Designing a minibinder against a Victivallis Hpt domain

This site on an Hpt domain-containing protein from Victivallis poses a mixed chemical problem. Methionine, leucine and phenylalanine side chains lie beside acidic ones, so a binder has to cover oily surface while accommodating charges that prefer water.

Target sequence: MKEMIVAYIRDNMGLDEEFAGELIDDYRSTITEYIGKAHAAIEASDAAEMRRIGHTIKGFSANIGAEPVRVLGLKLQEAGEAGDVAAGSGLVEEIEGAISAL

Starting minibinder, 82 residues: SRRERARRRLESLRRHAPARYALLVRIAREAAARGADSPEALREVVARLVAEFPDPSDTPFFVSLFRRLAGGGPEEFLDAIQ

Every structure and every verdict on binding here comes from computation, not experiment. Each variant is made from, and compared with, the baseline, meaning the best design so far. Residues belong to the binder unless marked as the target's.

1. What does A6M do at a helix 1 position with no lasting target contact? Prediction: The replacement is helpful, and M6 enters the baseline. Methionine makes no lasting contact either, so the contacts do not explain the gain.

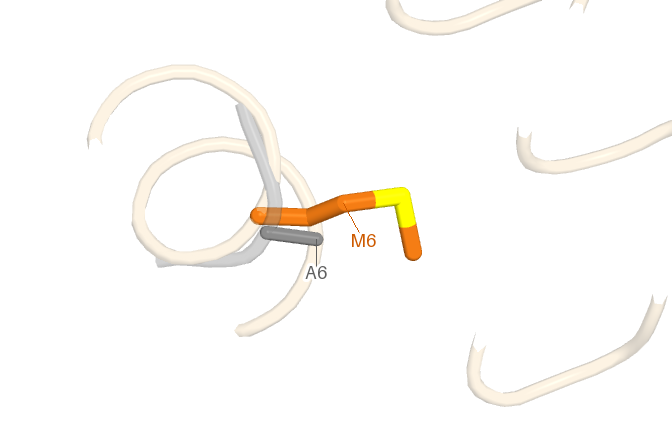
A6M, with the old side chain gray and the new one orange; target residues, blue in close-ups, are too distant to appear. Dashes in these pictures mark polar contacts in a single prediction; the text follows the consensus of the predictions, so the two can differ.

2. Does A22D matter, given that this helix 2 alanine does not engage the target? Prediction: It is harmless but brings no gain, and the baseline stands. Aspartate also stays out of the interface, which may be why its charge makes little difference.

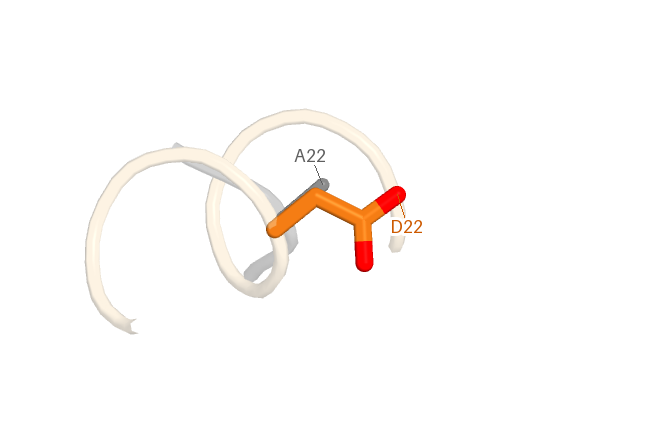
A22D, with no target residue near enough to draw.

3. What about A19E+A22D+P54A, which changes two helix 2 alanines and a loop proline, none in steady contact with the target? Prediction: The combination is helpful, and all three replacements are carried forward. The new residues also lack steady contacts, so any effect of surface charge or loop flexibility is conjecture. A22D alone is neutral, which points to the other replacements or a joint effect.

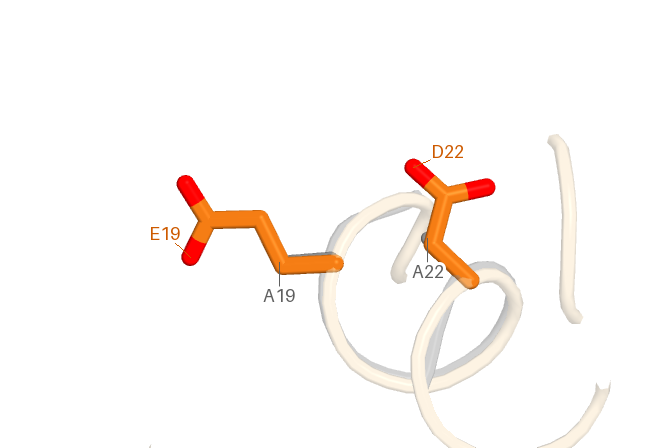
A19E and A22D, with no target residue in drawing range.

4. How does M6I, placing a branched side chain at the noncontacting helix 1 position, fare? Prediction: This variant is neutral, so M6 stays. Isoleucine likewise finds no target partner, suggesting that the position does not specifically need methionine.

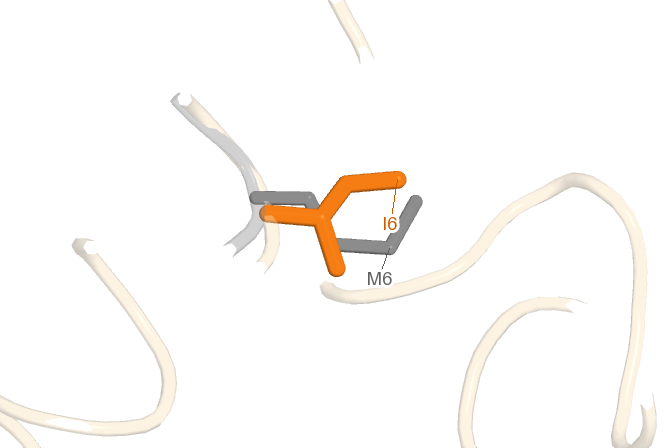
M6I, with no target residue close enough to show.

5. In helix 4, P60 rests against target T56 and F60. What follows from P60R? Prediction: The change is harmless, and the baseline keeps proline. Arginine retains target F60, trades target T56 for T30, and adds a salt bridge to target E33 and a hydrogen bond to target Y34. The cost of ordering and desolvating a long side chain may cancel these gains.

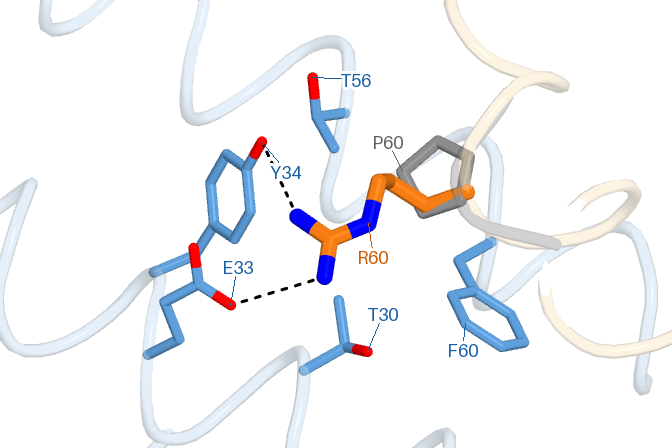
P60R with target T30, E33, Y34, T56 and F60.

6. H16 in helix 1 lies against target M13 and G14. What is the effect of H16Q? Prediction: It is neutral and is not adopted. Glutamine covers the same residues, although binder S12 loses its hydrogen bond to the backbone of target G14. Similar packing appears to be enough here.

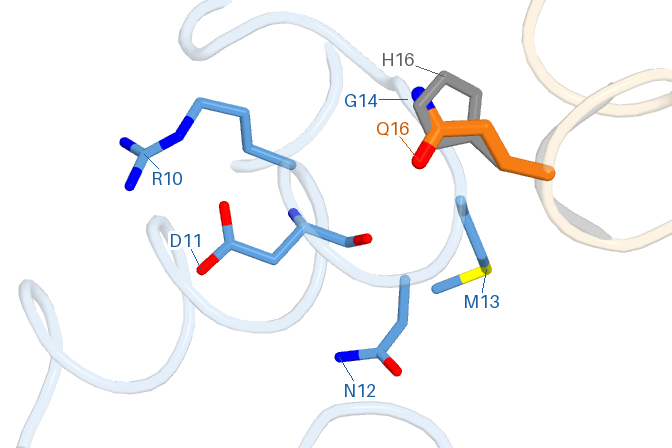
H16Q beside target R10 through G14.

7. What happens with D58A+R68T+L69V in helix 4? D58 hydrogen-bonds to target N63, R68 contacts target F19 and E22 and pairs with target D26, and L69 touches target F19. Prediction: This variant is very harmful and is discarded. A58 only grazes target N63, T68 keeps its packing without the salt bridge, and V69 loses contact. Reduced cover of target F19, or two β-branched residues straining the helix, could be responsible, but no replacement is isolated.

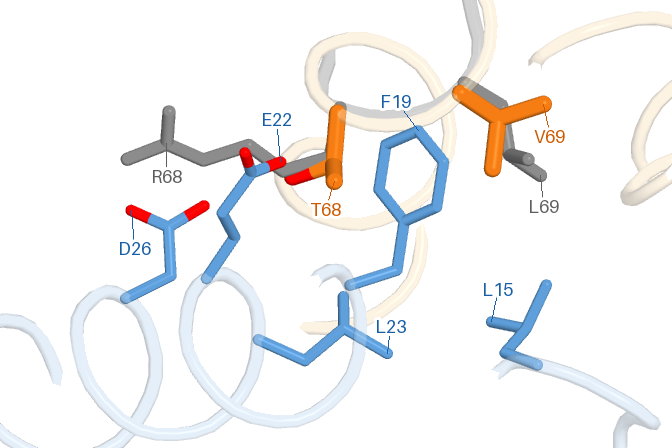
R68T and L69V with target L15, F19, E22, L23 and D26.

8. R9 in helix 1 lies on target L15 and F19 and forms salt bridges with target D16 and E18, while loop residue D55 and helix 4 residue D58 hydrogen-bond to target H55 and N63, respectively. What does R9N+D55L+D58A do? Prediction: The set is strongly harmful, leaving the baseline unchanged. N9 keeps the packing and hydrogen-bonds to target D16, but forms no salt bridges. The bonds from positions 55 and 58 vanish, and L65 leaves target F19. A new salt bridge from R5 to target E18 apparently cannot offset the combined losses.

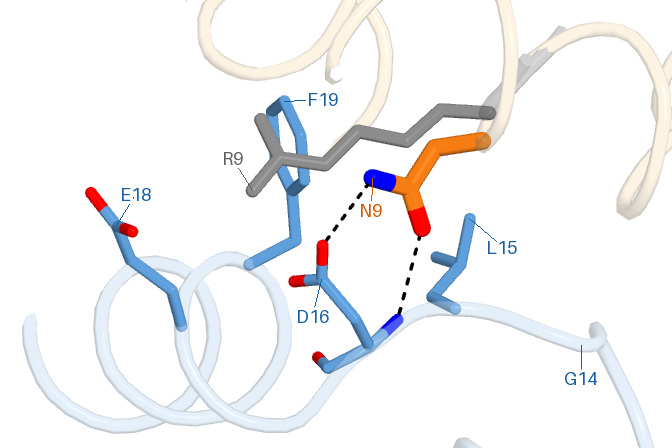
R9N with target G14, L15, D16, E18 and F19.

9. How does R5V+H16M+P60K compare? In helix 1, R5 brushes target E18 and H16 meets target M13 and G14, while P60 in helix 4 contacts target T56 and F60. Prediction: The combination is very harmful and is dropped. The binder cannot be placed reliably on the target, so contacts offer no explanation. Positions 16 and 60 each accept a different replacement, which cautions against calling either original residue essential.

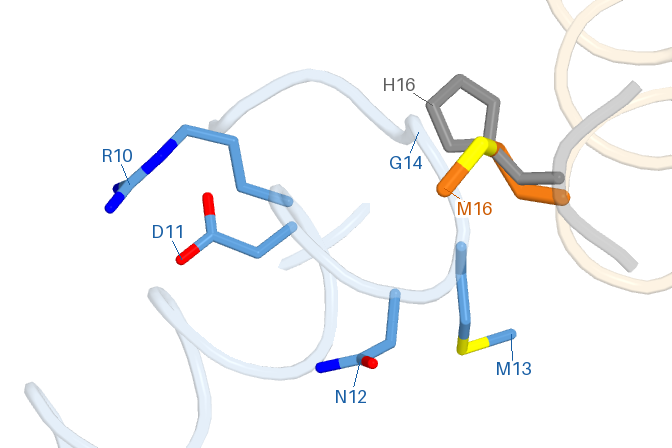
H16M beside target R10 through G14.

10. L13 in helix 1 touches target M13. In helix 4, D58 bonds to target N63, and F61 nestles among target M13, F60, N63 and I64. What comes of L13Y+D58N+F61S? Prediction: It is severely harmful and is not kept. No dependable bound arrangement emerges. Small, polar serine plausibly leaves the hydrophobic patch unfilled, though the bulkier Y13 or uncharged N58 may contribute.

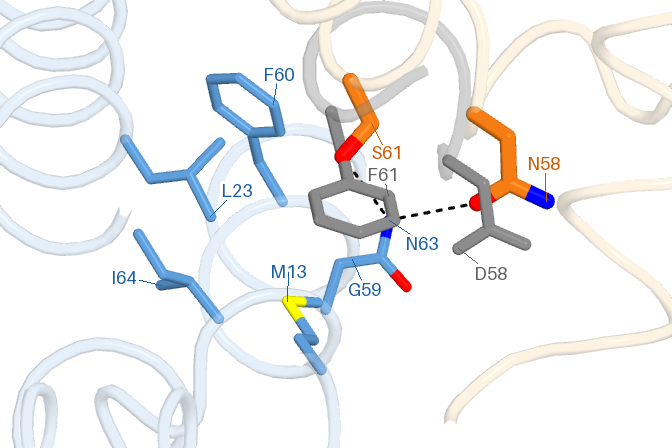
F61S and D58N with target M13, L23, G59, F60, N63 and I64.

11. What about R20H+D58A+G71P? R20 in helix 2 touches target M13 and, like D58, hydrogen-bonds to target N63, while loop residue G71 has no steady partner. Prediction: Together they are harmless, and the baseline remains. H20 stays on target M13, now joined by binder A17, and P71 remains unengaged. The bonds to target N63 disappear, as does a salt bridge from R67 to target D26. These polar links seem dispensable here, so D58A alone is unlikely to explain variants 7 and 8.

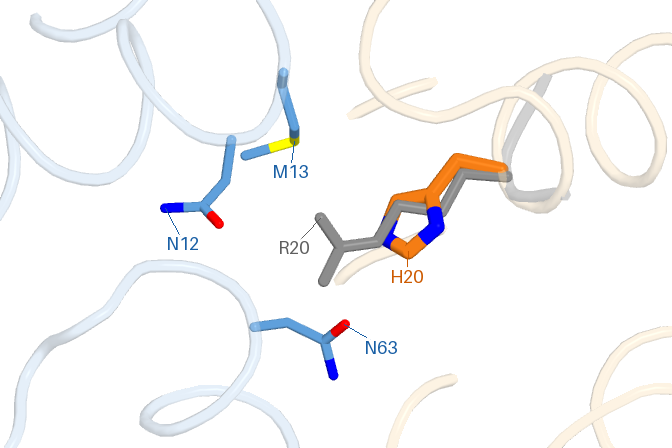
R20H with target N12, M13 and N63.

12. In helix 1, R5 skims target E18 and S12 bonds to the backbone of target G14, while F61 in helix 4 sits among target M13, F60, N63 and I64. Where does R5H+S12P+F61K lead? Prediction: This variant is very harmful and is set aside. Its placement is too uncertain to assign contacts. Lysine would bring charge into an oily patch and proline could disrupt helix 1, but their effects cannot be separated.

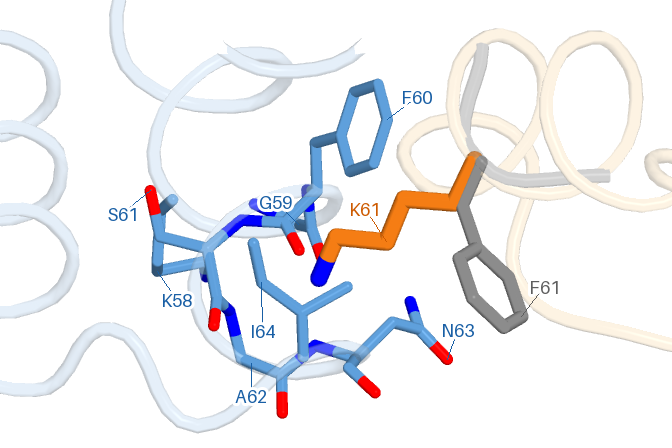
F61K, with the variant laid onto the earlier design's pose, beside target K58 through I64.

13. R68 in helix 4 lies along target F19 and E22 and pairs with target D26. Does R68K change things? Prediction: The swap is harmless, and arginine is retained. Lysine touches the same residues without the salt bridge, suggesting that packing by a long side chain suffices.

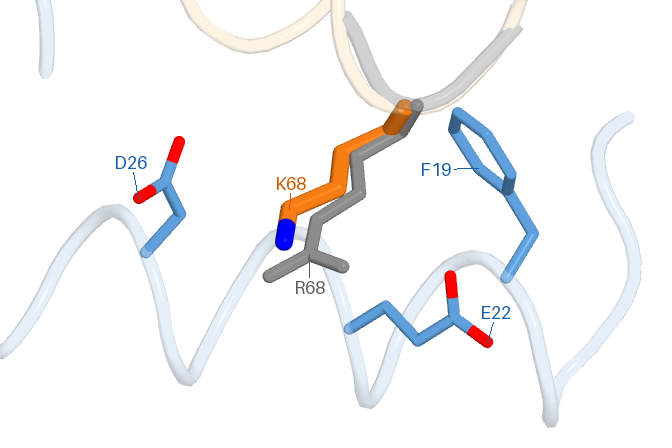
R68K with target F19, E22 and D26.

14. What does D55S+R67Q+R68I do, when loop residue D55 bonds to target H55 and both helix 4 arginines pair with target D26? Prediction: The result is neutral, with nothing carried forward. S55 and Q67 scarcely reach their former partners, while I68 lies against target F19, E22 and L23. Hydrophobic contact may compensate for the lost polar links, and the missing salt bridge alone probably does not explain variant 7.

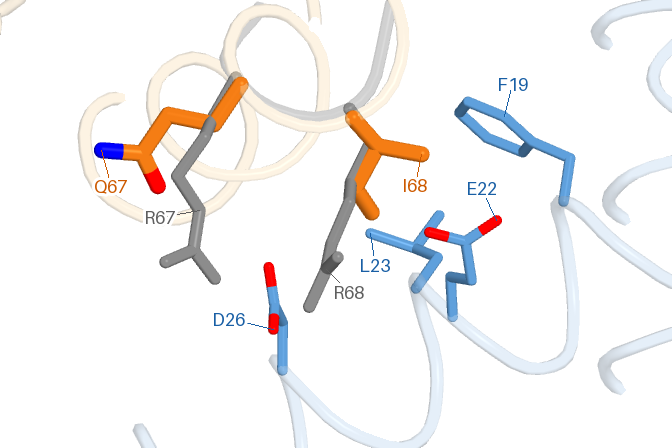
R68I and R67Q with target F19, E22, L23 and D26.

15. How does R20K fare in helix 2, where arginine touches target M13 and bonds to target N63? Prediction: It is harmless, and the baseline holds. Lysine keeps the methionine contact without the hydrogen bond. As with histidine, this suggests that the bond adds little.

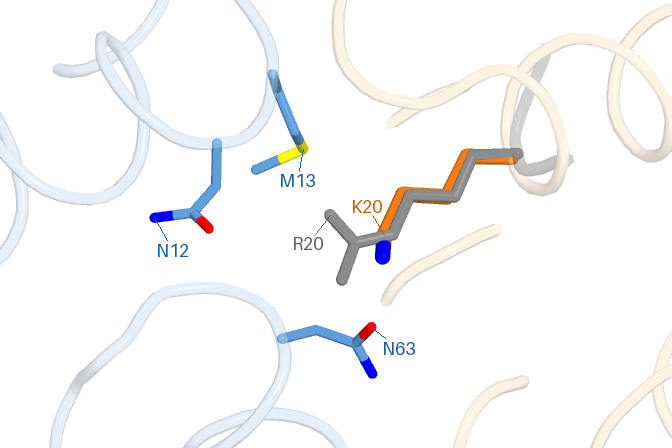
R20K with target N12, M13 and N63.

16. What if F61Y adds a hydroxyl to the helix 4 ring that meets target M13, F60, N63 and I64? Prediction: The replacement is neutral, and phenylalanine stays. Tyrosine preserves these contacts, consistent with the aromatic ring being the useful feature.

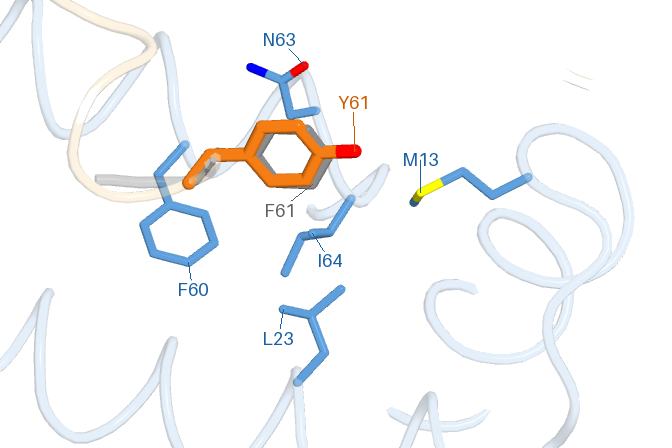
F61Y with target M13, L23, F60, N63 and I64.

The best design overall is variant 3, carrying A6M+A19E+A22D+P54A. It is predicted to be far better than the start and has a confidently modelled interface, although none of its replacements steadily contacts the target.

Final sequence: SRRERMRRRLESLRRHAPERYDLLVRIAREAAARGADSPEALREVVARLVAEFADPSDTPFFVSLFRRLAGGGPEEFLDAIQ

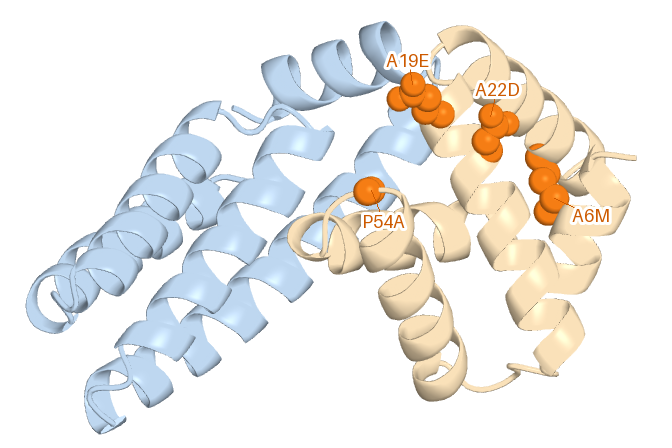
The final complex, with the target pale blue, the binder pale orange and side chains that differ from the start as orange spheres.

What does this target want from a binder? The predictions favor an aromatic residue, phenylalanine or tyrosine, at position 61, against target M13, F60 and I64, with L13 also covering target M13. They favor keeping L65 and L69 on target F19, and R9 where its hydrocarbon stem meets target L15 and F19 and its charge meets target D16 and E18. The case for these positions rests on modelled contacts and grouped replacements, so their individual importance is inferred.

Positions 16, 20, 60 and 68 accept some alternatives that preserve packing, and the polar links to target D26, H55 and N63 appear negotiable. Positions outside the interface are worth exploring, since the predicted gains arise there. The predictions disfavor combinations that put a small polar or charged residue at 61, introduce proline into helix 1, or shorten the side chains around target F19. They also disfavor R5V+H16M+P60K, for reasons that remain unclear.